# Nanobody substitutions against a Streptomyces polyketide cyclase

The target is a polyketide cyclase from an unclassified Streptomyces, possibly a single domain of it: MTSTTGEAVVAVSRRIKAPTVDIFRILADPGQHPDFDGSGMLRGGISGVLVSGVGDVFVMRMHYEHYGDYEMNNHVVEYEPDRRIGWEPRPGRGHPDATASGAAWGHRWIFDLLSDGSGATVVTEIFGGSRMPEDKRAQVDSVCAWWQKQMASTLKRLAELCGAR

The starting nanobody (VHH), numbered sequentially along the chain, is: QVQLQESGGGLVQAGGSLRLSCTASGRTISTYDMGWFRQAPGKEREFVATVEWSGGSTDYADSVKGRFTISRDNAKNTVYLQMNSLKPEDTAVYYCAALDPRNRFYGGPEAYWGQGTQVTVSS

The predicted pose of the binder on its target:
Amino acid sequence: MTSTTGEAVVAVSRRIKAPTVDIFRILADPGQHPDFDGSGMLRGGISGVLVSGVGDVFVMRMHYEHYGDYEMNNHVVEYEPDRRIGWEPRPGRGHPDATASGAAWGHRWIFDLLSDGSGATVVTEIFGGSRMPEDKRAQVDSVCAWWQKQMASTLKRLAELCGAR
Amino acid sequence: QVQLQESGGGLVQAGGSLRLSCTASGRTISTYDMGWFRQAPGKEREFVATVEWSGGSTDYADSVKGRFTISRDNAKNTVYLQMNSLKPEDTAVYYCAALDPRNRFYGGPEAYWGQGTQVTVSS
Repeated sequence: MTSTTGEAVVAVSRRIKAPTVDIFRILADPGQHPDFDGSGMLRGGISGVLVSGVGDVFVMRMHYEHYGDYEMNNHVVEYEPDRRIGWEPRPGRGHPDATASGAAWGHRWIFDLLSDGSGATVVTEIFGGSRMPEDKRAQVDSVCAWWQKQMASTLKRLAELCGAR
Repeated sequence: QVQLQESGGGLVQAGGSLRLSCTASGRTISTYDMGWFRQAPGKEREFVATVEWSGGSTDYADSVKGRFTISRDNAKNTVYLQMNSLKPEDTAVYYCAALDPRNRFYGGPEAYWGQGTQVTVSS
């Protein structure tokens, strides 16, 4: 589909009938992430602050049955208005790994937006694991198709959210 | 950390049924999305079915939709794959897998795999 050997990069695309600016506005607003993520674990952004550039950190409130309530600190690492946004998640308050030394895994979530000239956008959702340790990268490759199906569900929900606006 | 052991494979005639089981040890499966993959000789391992850790939401590869059913029993630490209307194309080694939840912001990419169980469908 879209994975390359040993790269731990998984990508899925969907054409969404909305302009790039509308889609980017949703992606840059952590308060709206629970509306399209689909995992059931996101409870919303804490600050209500919109992402405005590389170096921003947005905090996402989380719930996971075996962790309880916790937070993730998402460090924005890519930001091109109306074109591309991406972040590197790190454990935050209440997460079991928040006290572990150097618990960064190096993976990133990236959304890339390409206008098709008709008022629609091809949105590509990317899990970027190339900076992860080799053993973790191999694990991603082994489940690539599984992750692609779940990532496609996120894009479907994003399309639905754009349609309701 | 979690160890998975599949059972229930074997030889079956086309049109028949098999039920695969995957029992976990070391940890409960209640925190993991569970899935089945398969690999036929000379082919890449392919996704078959998944059931989410929360709420039991399921998904299937198109080639098995309507014929296969995944389910989980967290109390028995076991996931099942009911395979009906089997075809020779279903012949493969079937692998159980456990994966952290699909939280794209926070989940680790770790997957745990079983040893595999052979399913052979004769015509």

No experimental measurements are involved, and all structures and binding effects are computational predictions.

## 1. p.Trp53Arg

The first round replaces Trp53 in the binder's CDR2, whose contacts are uncertain because the starting design cannot be placed reliably. The p.Trp53Arg change is predicted to help binding greatly, and the variant becomes the parent. Arg53 only grazes target Ser39, too little to explain the gain.

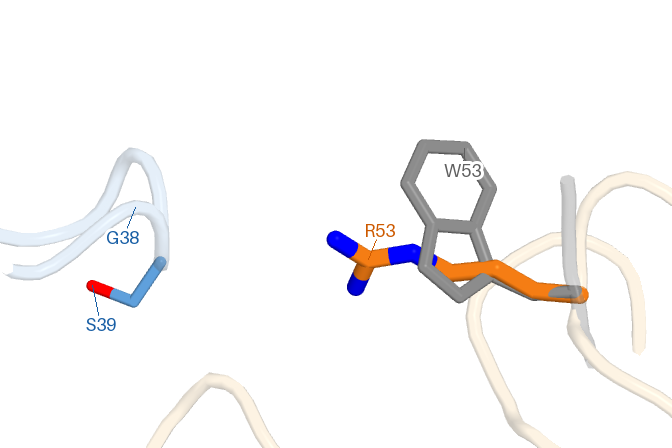
p.Trp53Arg near target Gly38 and Ser39, with the old binder laid onto the new pose, the old side chain gray, the new one orange and target residues blue. Here and below, any dashes link polar atoms that lie close in one sampled model; the text follows the consensus of the predictions, so the two can differ.

## 2. p.Phe105Leu

Phe105, in the binder's CDR3, rests against target Leu42 and Trp87. The modelled interaction of the p.Phe105Leu variant gains strength over the parent, which it replaces. Leu105 meets target His33, Phe36, Asp37 and Phe111, while its backbone hydrogen-bonds to Asp37, Trp87 and Trp109. Binder Tyr106 also reaches target Phe58 and Asn74, and binder Gly107 bonds to target Trp109, suggesting that the loop is better seated.

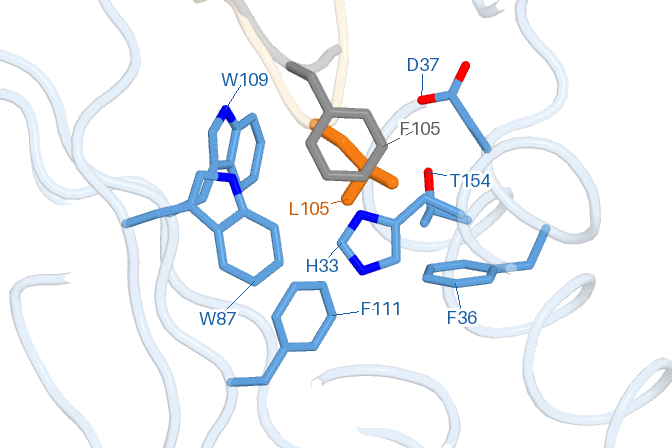
p.Phe105Leu among target His33, Phe36, Asp37, Trp87, Trp109 and Phe111, with the old binder laid onto the new pose.

## 3. p.Asp100Gly

Binder Asp100, in CDR3, hydrogen-bonds to target Tyr64. With p.Asp100Gly, predicted binding holds about steady, and the parent is retained. Gly100 merely brushes target Trp146, and binder Leu105 loses its backbone bond to target Trp109. The aspartate's hydrogen bond therefore appears dispensable.

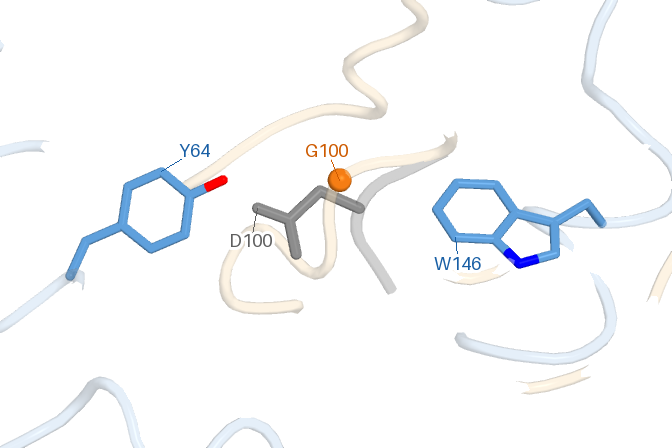
p.Asp100Gly with target Tyr64 and Trp146.

## 4. p.Asp100Tyr

The same aspartate, partner of target Tyr64, now becomes tyrosine. In this case predicted binding suffers severely, and Asp100 stays. Tyr100 lies against target Tyr64 and Tyr67, and new contacts form elsewhere, but binder Asp33 no longer rests on target Trp146. Since glycine is tolerated, the likely problem is the ring's bulk, which may displace neighbouring loops.

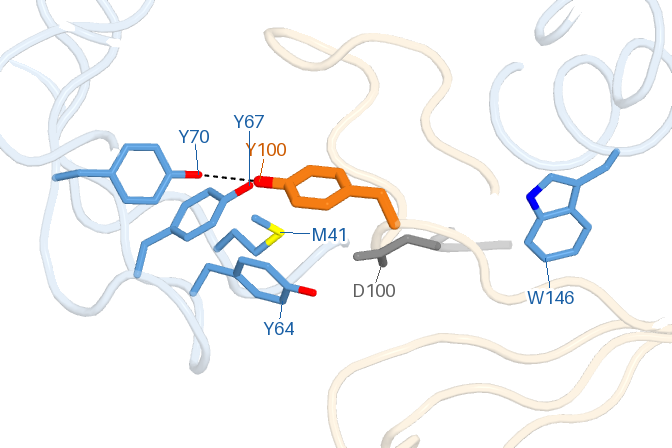
p.Asp100Tyr with target Met41, Tyr64, Tyr67, Tyr70 and Trp146.

## 5. p.Pro101Ile/p.Tyr106Phe

In CDR3, binder Pro101 leans on target Trp146. Binder Tyr106 hydrogen-bonds to target His33 and occupies a largely hydrophobic pocket lined by Leu42, Phe58, Met60, Met62, Met72, Asn74 and Trp87. The p.Pro101Ile/p.Tyr106Phe change is predicted to hurt binding badly and is not kept.

Ile101 scarcely reaches target Met41 and Gln150. Phe106 stays in the pocket but, lacking a hydroxyl, cannot bond to His33. The hydrogen bonds from binder Asp33 to target Trp146 and from binder Gly107 to target Trp109 also disappear. Either substitution could be responsible.

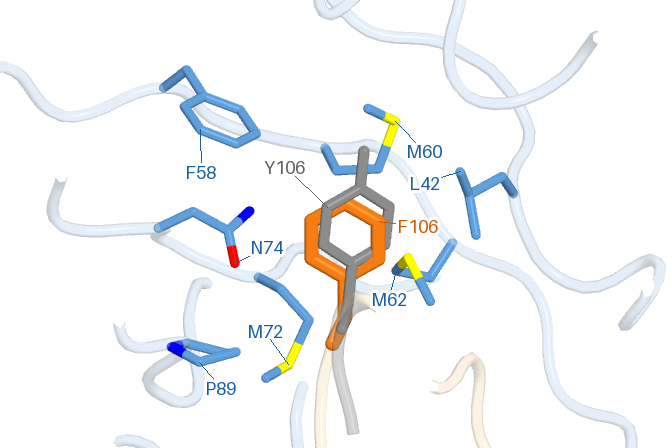
p.Tyr106Phe among target Leu42, Phe58, Met60, Met62, Met72 and Asn74.

## 6. p.Leu99Thr/p.Ala111Asp

Near opposite ends of CDR3, binder Leu99 contacts target Trp146 and binder Ala111 contacts target Gln139, both in helix. The computed interaction of this double variant loses much strength against the parent, which stands. No reliable pose emerges, so new contacts cannot be assigned. Polar side chains may suit this partly hydrophobic surface poorly, although the two effects cannot be separated.

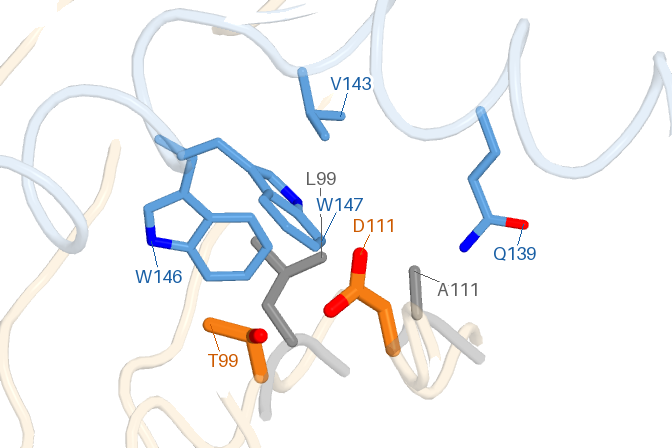
p.Leu99Thr/p.Ala111Asp with target Gln139, Val143, Trp146 and Trp147.

## 7. p.Tyr106Gly

This round removes the side chain of binder Tyr106, which fills the hydrophobic pocket and bonds to target His33. With p.Tyr106Gly, predicted binding deteriorates, and the tyrosine is retained. Gly106 offers only a backbone hydrogen bond to target His107, while binder Leu105 loses its backbone bonds to target Trp87 and Trp109. The ring probably both fills the pocket and holds the adjacent backbone in place.

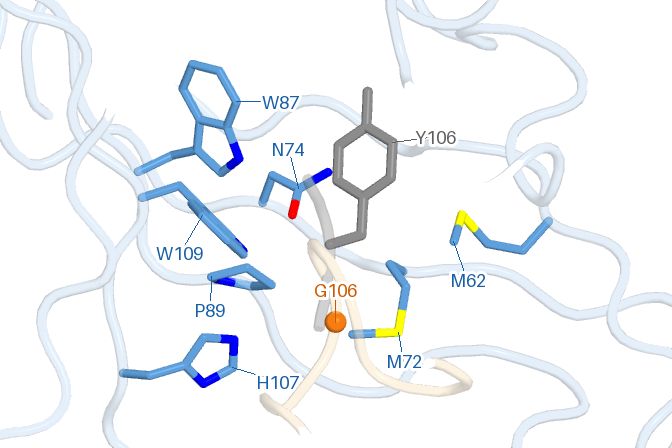
p.Tyr106Gly with target Met62, Met72, Asn74, Trp87, His107 and Trp109.

## 8. p.Arg102Leu/p.Tyr106Leu

Binder Arg102, in CDR3, lies along target Ser39, Met41 and Tyr64, and binder Tyr106 occupies its pocket. When both become leucine, predicted binding suffers heavily, and the pair is discarded. The variant cannot be positioned with confidence. Leucine lacks both the reach and the polar groups of these residues, but which loss matters more is unresolved.

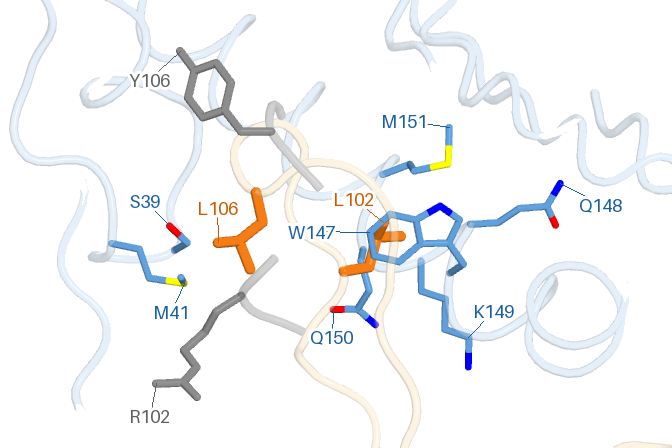
p.Arg102Leu/p.Tyr106Leu laid onto the parent's pose, with target Ser39, Met41 and Trp147 to Met151.

## 9. p.Pro101Asp/p.Gly108Pro

Binder Pro101 contacts target Trp146, while Gly108, further along CDR3, only skims target His107, Phe127 and Trp147. The p.Pro101Asp/p.Gly108Pro change is predicted to help binding, and both substitutions pass into the new parent.

Asp101 rests on target Trp146 and Trp147, and Pro108 nestles among target Trp105, His107, Phe127 and Met132. Binder Thr31, Thr50 and Arg104 gain contacts with target His66, Trp146 and Thr154, respectively. Proline plausibly fills an aromatic recess and stiffens the loop, but the gain belongs to the pair.

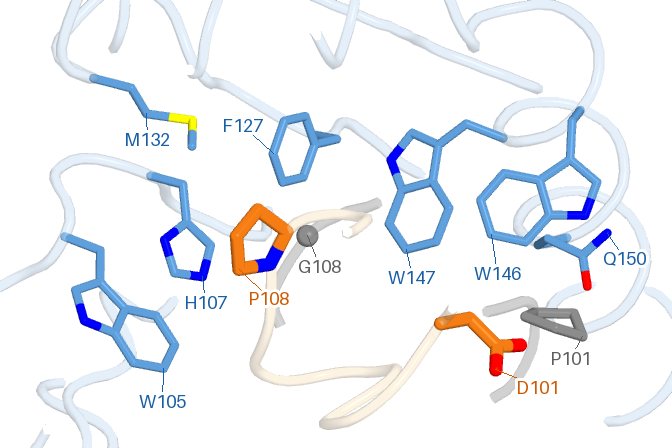
p.Pro101Asp/p.Gly108Pro with target Trp105, His107, Phe127, Met132, Trp146 and Trp147.

## 10. p.Ala111Val

Binder Ala111 touches target Gln139 and hydrogen-bonds to it through the backbone. The modelled interaction of the p.Ala111Val variant loses strength against the parent, so alanine stays. Val111 keeps the backbone bond but leans on target Val143, which binder Leu99 no longer contacts. Binder Asp33 loses its bond to target Trp146 as other residues move against that ring. The branched side chain may shift the binder along the helix.

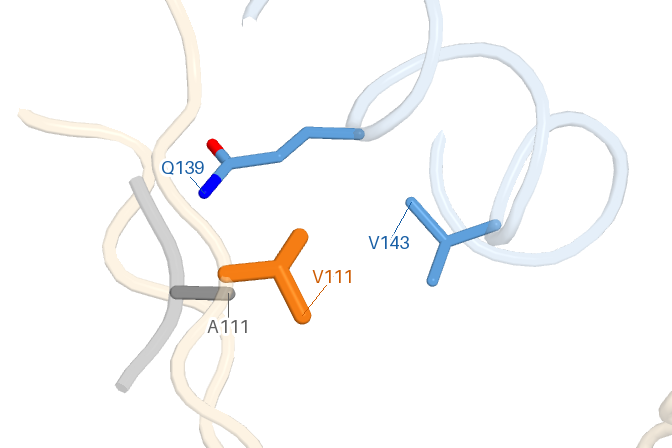
p.Ala111Val with target Gln139 and Val143.

## 11. p.Leu105Arg

Binder Leu105 sits against target His33, Phe36 and Asp37, with backbone bonds to Trp87 and Trp109. With p.Leu105Arg, predicted binding improves over the parent, and the arginine is carried forward.

Arg105 preserves those backbone bonds, lies along target Trp109, forms a salt bridge with Glu125, and hydrogen-bonds to Thr154 and the Gln150 backbone. Binder Arg104 gives up its own bonds to Gln150 and Thr154 and pairs with target Asp37. Arginine's length and charge probably let it reach a polar site that leucine cannot satisfy.

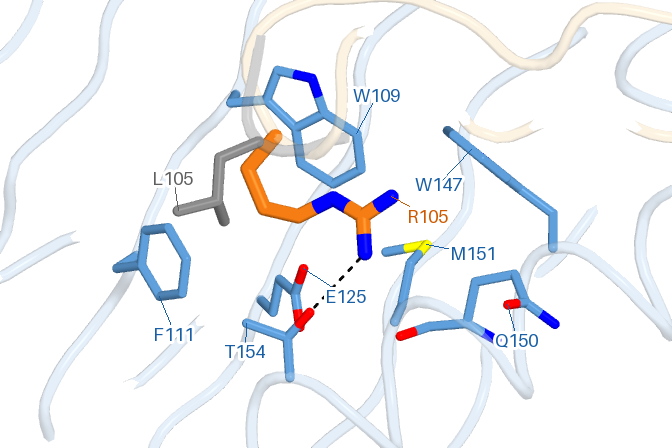
p.Leu105Arg with target Trp109, Phe111, Glu125, Gln150 and Thr154.

## 12. p.Arg104Val

Binder Arg104, in CDR3, spans target Ser39, Met41 and Leu42 and forms a salt bridge with Asp37, though it lies near the like-charged Arg157. On changing it to valine, predicted binding suffers sharply, and the parent is unchanged. Val104 hardly reaches Asp37, and the backbone bonds from binder Arg105 to target Trp87 and from binder Gly107 to target Trp109 are lost. The arginine's contacts seem to outweigh any repulsion from Arg157.

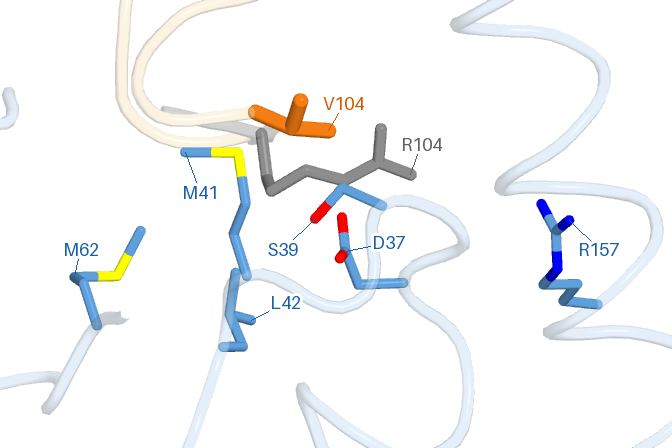
p.Arg104Val with target Asp37, Ser39, Met41, Leu42 and Arg157.

## 13. p.Arg105Gln

Binder Arg105 pairs with target Glu125 and bonds to Gln150 and Thr154. The p.Arg105Gln change is predicted to hurt binding substantially and is set aside. Gln105 makes backbone bonds to target Asp37, Trp87 and Trp109 and touches Thr154, but the salt bridge and side-chain hydrogen bonds are gone. Polarity alone appears insufficient without arginine's reach and charge.

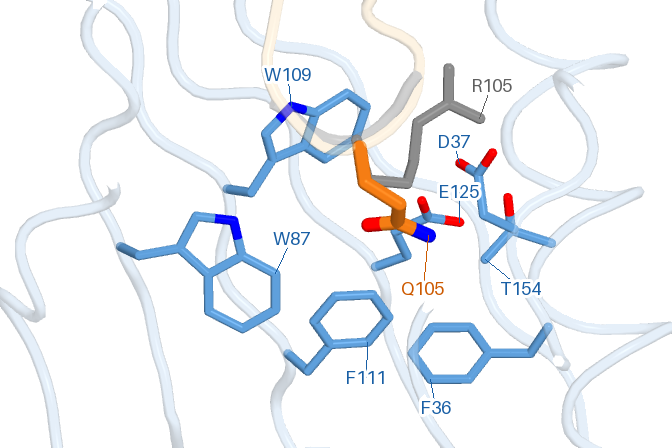
p.Arg105Gln with target Asp37, Trp87, Trp109, Glu125 and Thr154.

## 14. p.Arg105Phe/p.Pro108Gly

This round restores the starting residues in place of binder Arg105, partner of target Glu125, and binder Pro108, seated in the aromatic recess. The computed interaction of the variant loses considerable strength against the parent, which is retained.

Phe105 meets target His33, Phe36, Asp37, Phe111 and Thr154 but cannot form the salt bridge, and Gly108 leaves the recess nearly empty. Both losses probably contribute, though their shares are unknown.

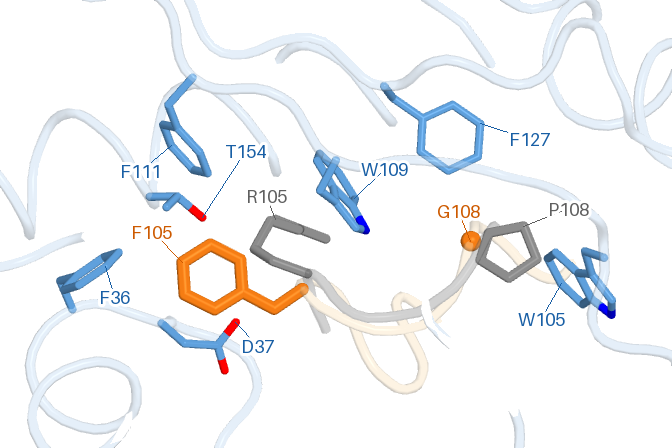
p.Arg105Phe/p.Pro108Gly with target Phe36, Asp37, Trp105, Phe111, Phe127 and Thr154.

## 15. p.Arg102Met

Binder Arg102 now lies against target Tyr64 and Tyr67, hydrogen-bonding to Tyr67 and, through the backbone, to Tyr70. With p.Arg102Met, predicted binding deteriorates markedly, and the arginine stays. Met102 turns to target Ser39 and Met41, while binder Arg104 loses its contact with Ser39 and its salt bridge to Asp37. A hydrophobic residue here may both abandon the tyrosines and crowd Arg104, consistent with the leucine variant of round 8.

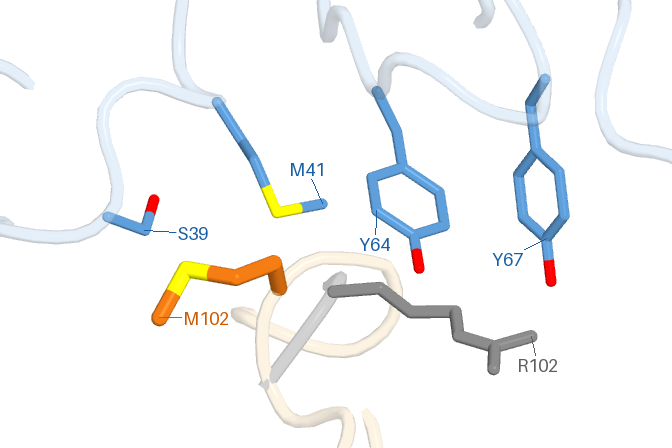
p.Arg102Met with target Ser39, Met41, Tyr64 and Tyr67.

## The resulting design and the target's preferences

The best design is the variant from round 11, p.Trp53Arg/p.Pro101Asp/p.Phe105Arg/p.Gly108Pro relative to the start. It is predicted to bind far better than the starting nanobody, with a confidently modelled interface.

Its sequence is: QVQLQESGGGLVQAGGSLRLSCTASGRTISTYDMGWFRQAPGKEREFVATVERSGGSTDYADSVKGRFTISRDNAKNTVYLQMNSLKPEDTAVYYCAALDDRNRRYGPPEAYWGQGTQVTVSS

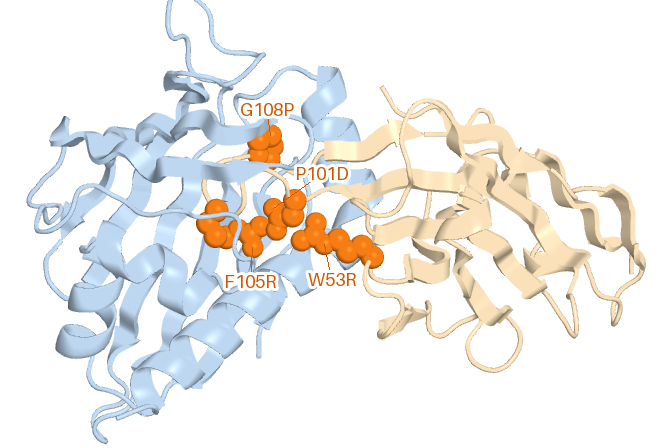
The final complex, with the target pale blue, the binder pale orange and side chains that differ from the start as orange spheres.

The predictions favor a binder whose CDR3 carries the interface. They favor arginine at binder positions 102, 104 and 105, facing target Tyr64 and Tyr67, Asp37, and Glu125, respectively. Position 106 is best served by tyrosine, with its ring in the hydrophobic pocket and a hydrogen bond to target His33. Asp101 against the target's helical tryptophans and Pro108 in the aromatic recess are favored as a pair. Arg53 is also preferred to tryptophan, although contacts do not explain why.

Along the target helix from Gln139 to Trp147, the models support keeping binder Leu99 and a small Ala111. They disfavor neutral replacements for the three CDR3 arginines, an emptied pocket at 106, and added bulk at 100 or 111, even where the larger side chain makes new contacts.